The target is a bacterial DUF4286 family protein, possibly a single domain of it.

Target sequence: MVFYEVSVEVRADLATAFEQYMRDKHLPEIMATGCFVAIRFDQATETLYRTCYQAETLEDYDRYLSEHAADMRFDFMQHFPEGCTPSRLVFNELFTLKRVEKTDEKFF

Starting nanobody, numbered sequentially like the target: QVQLVESGGGLVQVGGSLRLSCVVSGSDFSRSDIGWYRQAPGKRREMVADILSDGDTIYAGSVKGRFTISRDNAKKTSYLQMNNVKPEDTGVYYCRLDSGRPYWGQGTQVTVSS

Co-folded model of the target and the binder:
């Protein structure tokens, strides 16, 4: 798994419009590219947001960069030319731990 | 009008280094994102690296750790430093400027030989 993390500090007067844009347009359109298996949108403070894009492989992430990323950034900048400060990190998954779901075992 | 002129392409041996330059005129370069793409024969054009107007950088996984993108806003120029080059780095390299719309250079050939 490859995780592409984008954090955005948003000017307070833009926060409502930013959330609406992310929910209704930007993230759905990125999901529709087929490059990511999951997208999570989180909030840390009233003005600090994070989107985590989960790609199954590095090749899927590279395909997003080559075919879609510039257009998606262009659309973002048309809606928010000022007042949003993004930062980006890319992580390769080392491991994950999950609570094991118990299978229903029957008695004889 | 917006013009992009690439230079620095040529022949380089495997494991070698090469630096590409893209000089931009006719735009507000400092407020624009600029990036490098490449196309090998018979393949689709792929992104290599972007440097955004705020200085943030994005790399394709295939070049991360080997290539470095930079910009000099005073000279309206972007640089792509290519280190430890591989045969798969062979192709035509284009710069792209996003300034109200995308603008492309004519490209510069990079050939990696063994």
């Amino acid at each position: 798994m490859v995780f592409y993390e984008v954090s955005v500090e948003v000017r307070a007067d833009l926060a409502t419009a930013f959330e609406q844009y992310m929910r209704d347009k930007h993230l759905p359109e990125i999901m529709a590219t087929g490059c990511f298996v999951a997208i999570r949108f989180d909030q840390a403070t009233e003005t600090l947001y994070r989107t985590c894009y989960q790609a199954e492989t590095l090749e899927d992430y590279d395909r997003y960069l080559s075919e879609h990323a510039a257009d998606m950034r262009f659309d973002f900048m048309q809606h928010f030319p000022e007042g949003c400060t993004p930062s980006r990190l890319v992580f390769n998954e080392l491991f994950t731990l999950k609570r094991v779901e118990k299978t229903d075992e029957k008695f004889f | 009008q917006v013009q992009l002129v690439e230079s620095g392409g040529g022949l380089v041996q495997v494991g070698g280094s090469l630096r590409l330059s893209c000089v931009v005129s006719g735009s507000d370069f400092s407020r624009s994102d600029i990036g490098w793409y490449r196309q090998a024969p018979g393949k689709r054009r792929e992104m290599v690296a972007d440097i955004l107007s705020d200085g943030d950088t994005i790399y394709a996984g295939s070049v991360k750790g080997r290539f470095t993108i930079s910009r000099d806003n005073a000279k309206k120029t972007s640089y792509l430093q290519m280190n430890n080059v591989k045969p798969e780095d062979t192709g035509v390299y284009y710069c792209r400027l996003d300034s109200g719309r995308p603008y492309w250079g004519q490209g510069t050939q990079v050939t990696v030989s063994s």

All structures and changes in binding described here are computed, and none has been confirmed by experiment.

## Step 1

In the prediction, the nanobody's Asp56Trp mutant looks like a step backward from the reference, the best design so far and here the starting sequence. Asp56, in CDR2, forms a salt bridge with Arg88 on a strand of the target. Tryptophan is bulky and uncharged, so it cannot keep that pairing, and the mutant has no reliable modelled position on the target. The replacement is discarded.

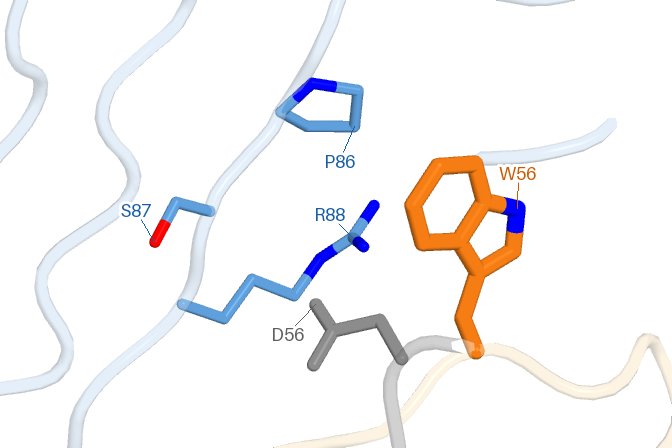
Asp56Trp beside target Pro86, Ser87 and Arg88, with the old side chain gray, the new one orange and target residues blue. The close-ups each come from a single predicted structure, whose polar contacts are dashed; the text follows the consensus of the predictions, so the two can differ.

## Step 2

Asp33Ile+Asp56Asn+Gly100Leu is predicted to make the nanobody bind worse than the reference. Asp33, in CDR1, pairs with the target's helical Arg73, while Gly100, in CDR3, only grazes target Phe74. The variant cannot be placed with confidence. Removing the acidic partners of both Arg73 and Arg88 is a plausible cause, although the three effects cannot be separated. The reference stands.

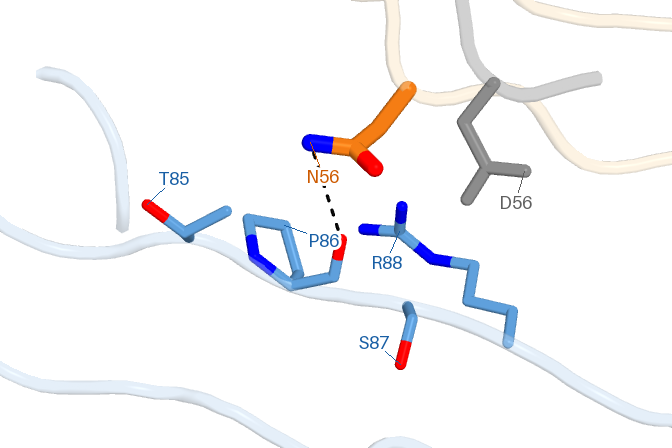
Asp56Asn with target Thr85, Pro86, Ser87 and Arg88.

## Step 3

Relative to the reference, Asp56Tyr gives a poorer predicted binder. Tyrosine can form hydrogen bonds but lacks the charge that complements target Arg88, and no dependable complex emerges. A second aromatic replacement has now lost on its own, suggesting that this position needs charge, compactness or both. Asp56 stays.

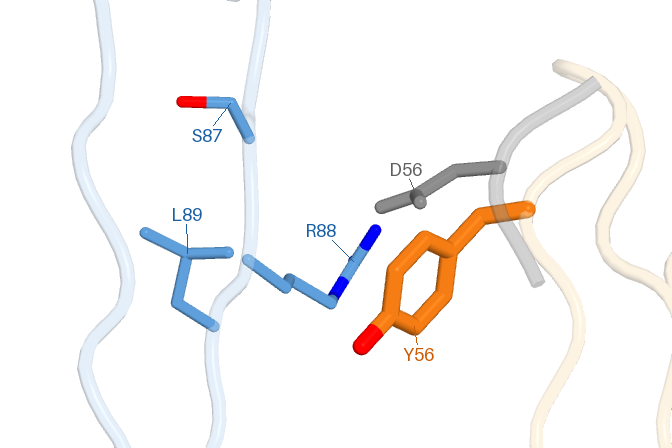
Asp56Tyr with target Ser87, Arg88 and Leu89.

## Step 4

The Asp56Leu+Asp98Gly+Gly100Asp variant's affinity is estimated to be lower than that of the reference. In CDR3, Asp98 and Gly100 make only slight contact with target Ala70 and Phe74, respectively. Leucine is much closer to aspartate in size than the aromatics are, but offers target Arg88 no charge. That loss may explain why the binding geometry becomes uncertain, though the CDR3 changes could contribute. None is kept.

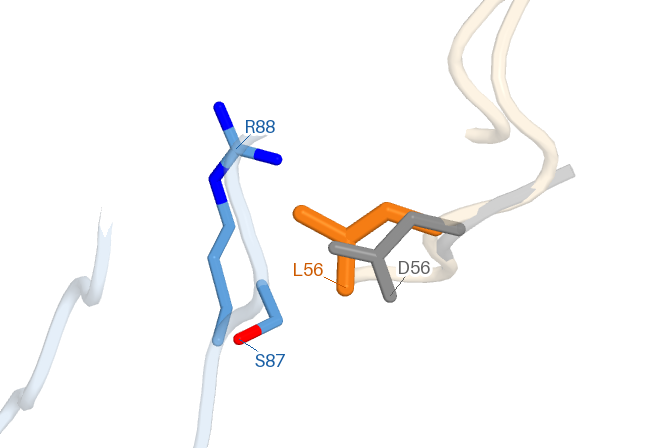
Asp56Leu, overlaid on the earlier design's pose, with target Ser87 and Arg88.

## Step 5

As modelled, the Ile34Val+Ile58Phe+Asp98Gly mutant looks like a setback. Ile34, in CDR1, has no consistent contact with the target, whereas Ile58, in CDR2, lies against target Leu65 and Arg88. A phenyl ring may fit poorly there, or glycine may loosen CDR3. With no trustworthy structure for the mutant, both remain conjectures, and the reference is unchanged.

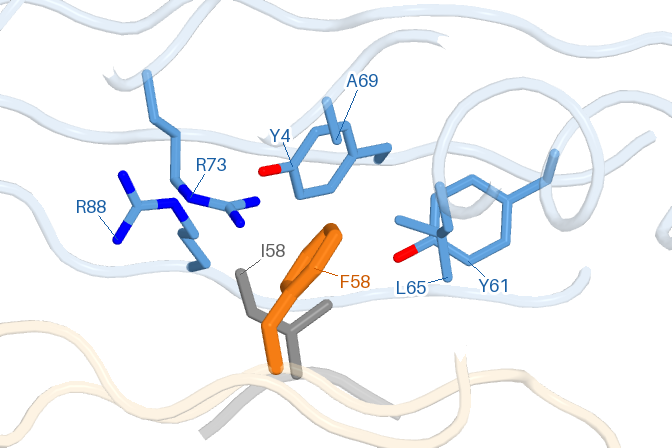
Ile58Phe among target Tyr4, Tyr61, Leu65, Ala69, Arg73 and Arg88.

## Step 6

Leu52Glu+Asp56Trp+Gly100Phe is expected to weaken binding compared with the reference. Leu52, in CDR2, rests against target Arg73. Glutamate could in principle pair with that arginine, and phenylalanine could extend the light contact with target Phe74, but the variant finds no convincing placement. Since Asp56Trp already loses alone, the result says little about its companions. All three are dropped.

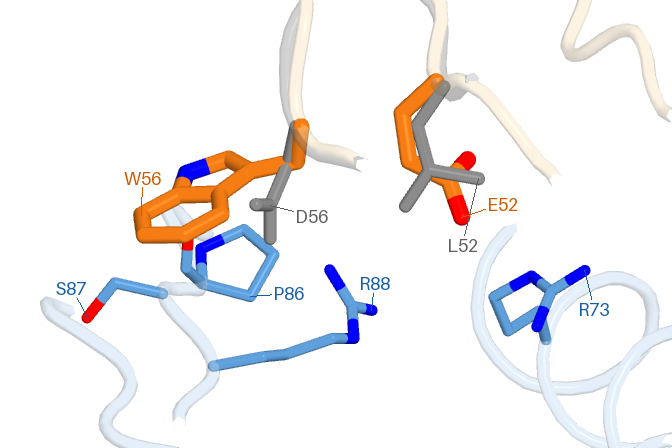
Asp56Trp and Leu52Glu, overlaid on the earlier design's pose, with target Arg73, Pro86, Ser87 and Arg88.

## Step 7

Against the reference, Ile58Val+Tyr59Gly+Arg101Phe yields a weaker predicted binder. Valine shortens the side chain that meets target Leu65 and Arg88, and glycine removes a CDR2 ring that brushes target Tyr61 and Leu65. Arg101, in CDR3, has no lasting target contact. Reduced packing or a more flexible backbone could be responsible, but the modelled complex is too uncertain to tell. The set is rejected.

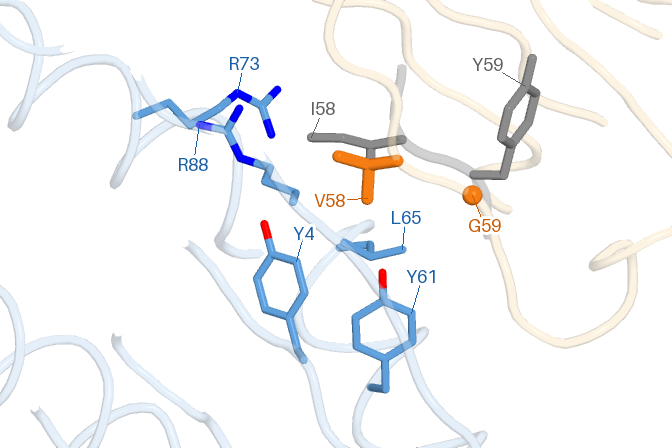
Ile58Val and Tyr59Gly with target Tyr4, Tyr61, Leu65, Arg73 and Arg88.

## Step 8

The Asp56His+Ile58Phe+Arg96Asn variant's estimated affinity falls below that of the reference. Arg96, in CDR3, forms a salt bridge with the target's helical Asp71. The variant thus gives up the charges for two ion pairs, to target Asp71 and Arg88, while enlarging position 58. Any of these changes might account for its lack of a well-defined binding mode. The starting design remains the reference.

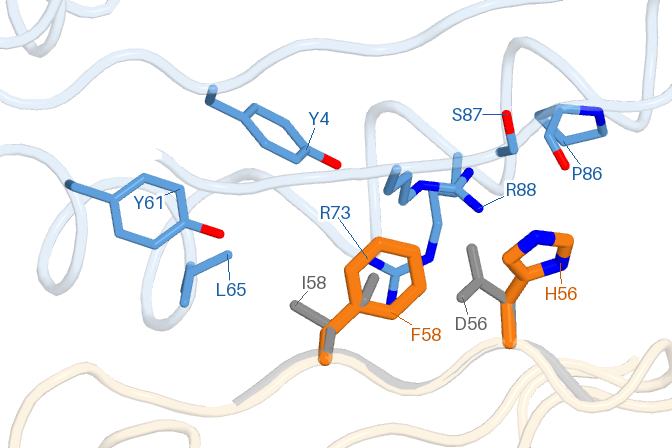
Ile58Phe and Asp56His, overlaid on the earlier design's pose, near target Leu65, Arg73 and Arg88.

## Step 9

In the prediction, the Ser32Glu+Tyr59Trp mutant looks like an improvement. Position 32, in CDR1, makes no regular target contact before or after, and Trp59 skims target Tyr61 and Leu65 just as tyrosine did. The contacts therefore do not explain the gain, and neither replacement can take the credit alone. Both enter the new reference.

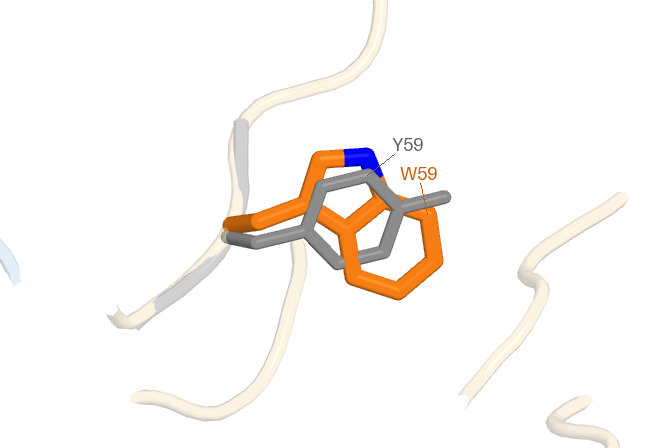
Tyr59Trp, with no target residue close enough to be drawn.

## Step 10

Ile34Val+Asp98Ser+Ser99Gly is predicted to make the nanobody bind better than the reference. Val34 stays out of steady contact, Ser98 keeps a light touch on target Ala70, and Gly99 newly grazes target Phe74. Smaller side chains may let CDR3 settle closer to the helical surface, but the contact change is too modest to establish this. All three are carried forward, including the Ile34Val that accompanied a loss in step 5.

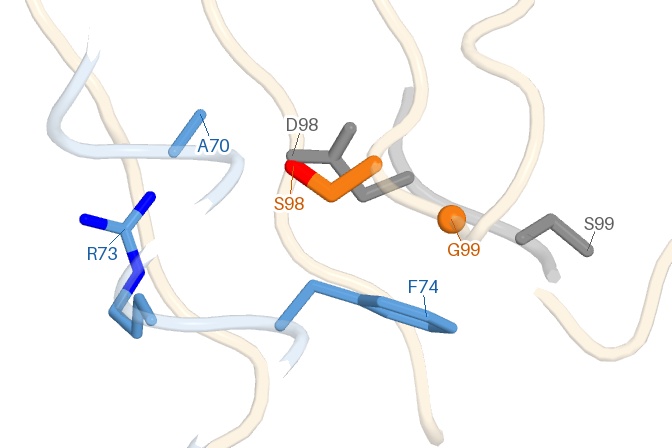
Asp98Ser and Ser99Gly with target Ala70, Arg73 and Phe74.

## Step 11

Relative to the reference, Asp33Glu+Asp56Asn+Gly99Asp produces a much poorer predicted binder. Glu33 preserves the salt bridge to target Arg73, but Asn56 retains only a faint contact with target Arg88, and Asp99 loses touch with target Phe74. The nanobody shifts: Leu52 now meets Arg88, while framework Tyr37 leaves target Ser66 and Arg96 loses its bridge to target Asp71.

Asparagine is nearly the shape of aspartate, so the broken bridge at position 56 points to a need for charge, although the other replacements may share the blame. The reference is retained.

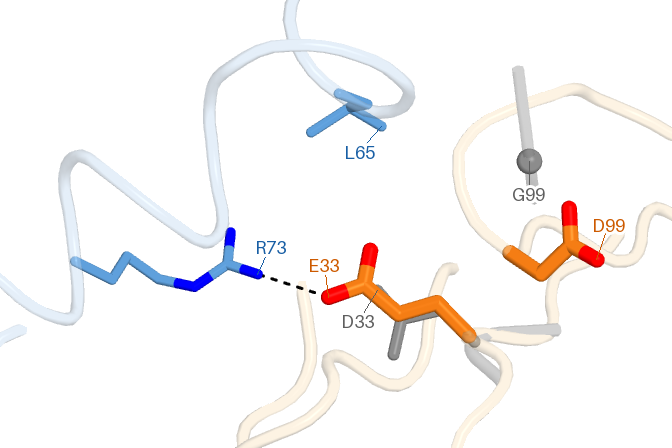
Asp33Glu and Gly99Asp with target Leu65 and Arg73, the earlier binder overlaid on the variant's pose.

## Step 12

The Asp33Asn+Asp50Ile+Gly99Phe variant's affinity is estimated to be far lower than that of the reference. Asp33 and the CDR2 residue Asp50 both form salt bridges with target Arg73, and the variant neutralizes them together. It also puts a large ring where glycine approaches target Phe74. No credible complex results, perhaps because Arg73 loses both partners at once. The replacements are set aside.

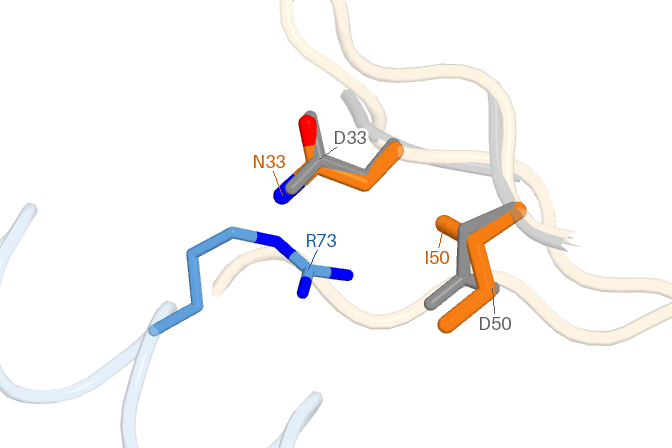
Asp50Ile and Asp33Asn, overlaid on the earlier design's pose, with target Arg73.

## Step 13

As modelled, the Leu52Trp mutant looks like a large improvement. Leucine packs against target Arg73 alone, whereas the broad indole also reaches Pro86 and Arg88 on the target's strand. Aromatic faces suit both proline rings and arginine side chains, which probably contributes to the gain.

The surrounding contacts reorganize. Asp50 switches its salt bridge from target Arg73 to Arg88, and Asp56 adds packing against target Ser87 and a backbone hydrogen bond with Arg88. Framework residues Tyr37 and Met47 give up their packing on target Ser66. This mutant becomes the reference.

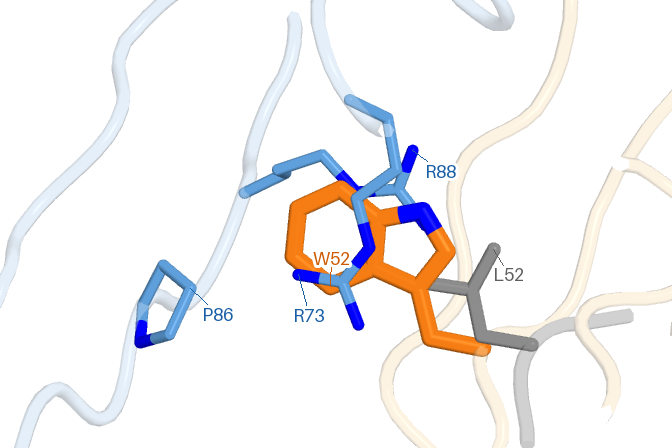
Leu52Trp with target Arg73, Pro86 and Arg88.

## Step 14

Asp33Gly+Trp52Leu+Gly100Pro is predicted to strengthen binding beyond that of the reference. Gly33 surrenders the bridge to target Arg73 and just touches target Phe74, which Pro100 also grazes, as glycine did. The nanobody moves, and the restored Leu52 lies against target Arg73 and Met77. Tyr37 and Met47 regain target Ser66. Asp50 releases target Arg88, packs against target Ala70 and pairs with Arg73. Asp56 loses its new contacts from step 13 but bridges both arginines.

Removing the side chain at position 33 may permit a fit that suits leucine, and proline may stiffen CDR3, but neither effect is isolated. The combination becomes the reference.

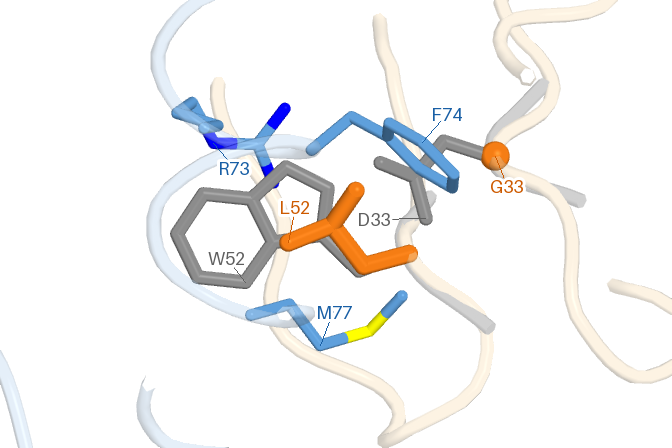
Trp52Leu and Asp33Gly with target Arg73, Phe74 and Met77, the earlier binder overlaid on the variant's pose.

## Step 15

Compared with the reference, Arg31Ser+Ile58Asn makes a far weaker predicted binder. In CDR1, Arg31 lightly contacts target Phe74, Met77 and Gln78, and serine keeps only the first two. Ile58 packs against target Arg73 and Arg88, while asparagine holds only Arg73. Met47 also loses its packing on target Ser66, and Asp50 on target Ala70. Polar asparagine probably suits the arginines' hydrocarbon stems less well than isoleucine, though Ser31 may contribute. Neither is kept.

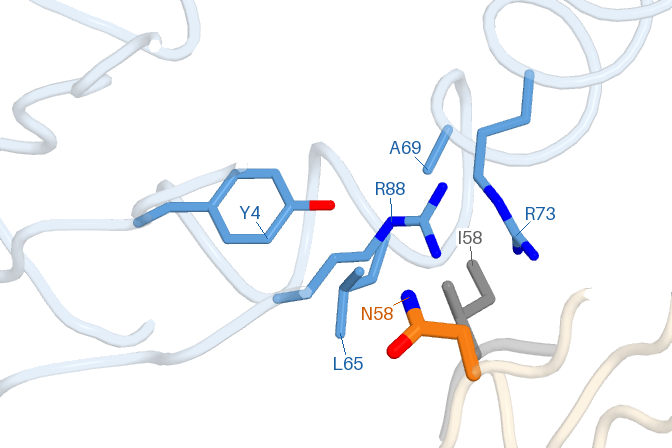
Ile58Asn among target Tyr4, Leu65, Ala69, Arg73 and Arg88.

## Step 16

The Arg31Trp+Asp56Tyr variant's affinity is estimated to be far below that of the reference. Asp56 now supplies salt bridges to target Arg73 and Arg88, plus a backbone hydrogen bond with Arg73. Tyrosine cannot form those bridges and is the likelier culprit, given step 3. The complex is too uncertain to show how Trp31 fares near target Phe74. The reference holds.

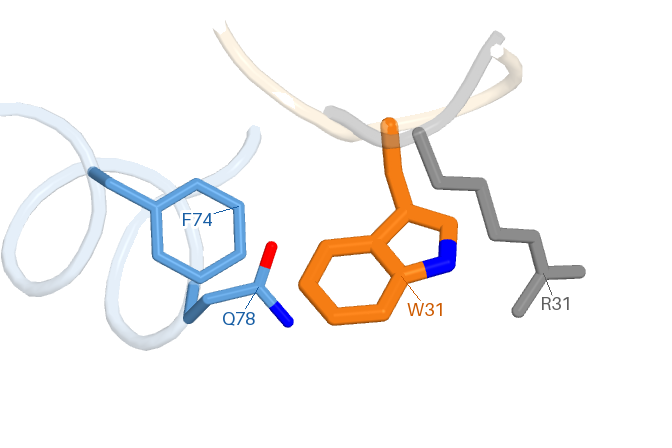
Arg31Trp, overlaid on the earlier design's pose, with target Phe74 and Gln78.

## What the target asks of a binder

The best design comes from step 14 and carries Ser32Glu+Asp33Gly+Ile34Val+Tyr59Trp+Asp98Ser+Ser99Gly+Gly100Pro. It has a confidently modelled interface and is predicted to bind far better than the starting nanobody.

Final sequence: QVQLVESGGGLVQVGGSLRLSCVVSGSDFSREGVGWYRQAPGKRREMVADILSDGDTIWAGSVKGRFTISRDNAKKTSYLQMNNVKPEDTGVYYCRLSGPRPYWGQGTQVTVSS

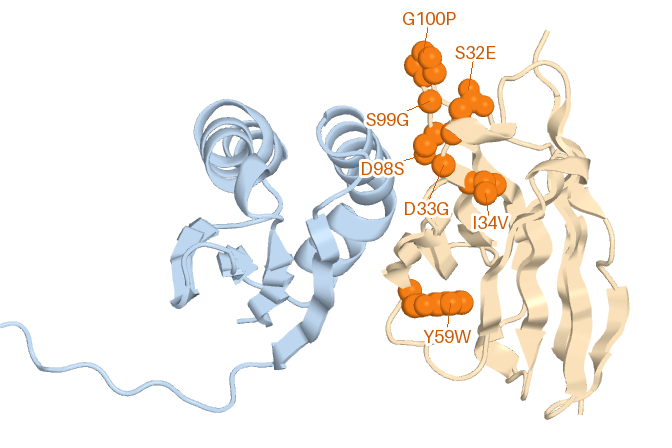
The final complex, with the target pale blue, the nanobody pale orange and side chains that differ from the start as orange spheres.

The predictions favor a binder that meets target Arg73 and Arg88 with both negative charge and nonpolar packing. Nanobody Asp56 pairs with both arginines and Asp50 with Arg73, while Ile58 lies against both. Position 52 favors a hydrophobic side chain: tryptophan is better while Asp33 is present, but the best design uses leucine alongside Gly33 and Pro100.

Around this core, nanobody Arg96 supplies a positive charge for target Asp71, Leu52 and Ser53 cover target Met77, Tyr37 rests on target Ser66, and Met47 packs against target Leu65 and Ser66. Compact residues at nanobody positions 33 and 98 to 100 suit the edge near target Ala70 and Phe74, though they are tested only in combinations.

Above all, the predictions argue against replacing Asp56 with an uncharged residue, since every such variant loses. With less certainty, because other replacements accompany them, they also discourage neutralizing Asp50 or Arg96 and making Ile58 smaller, aromatic or polar.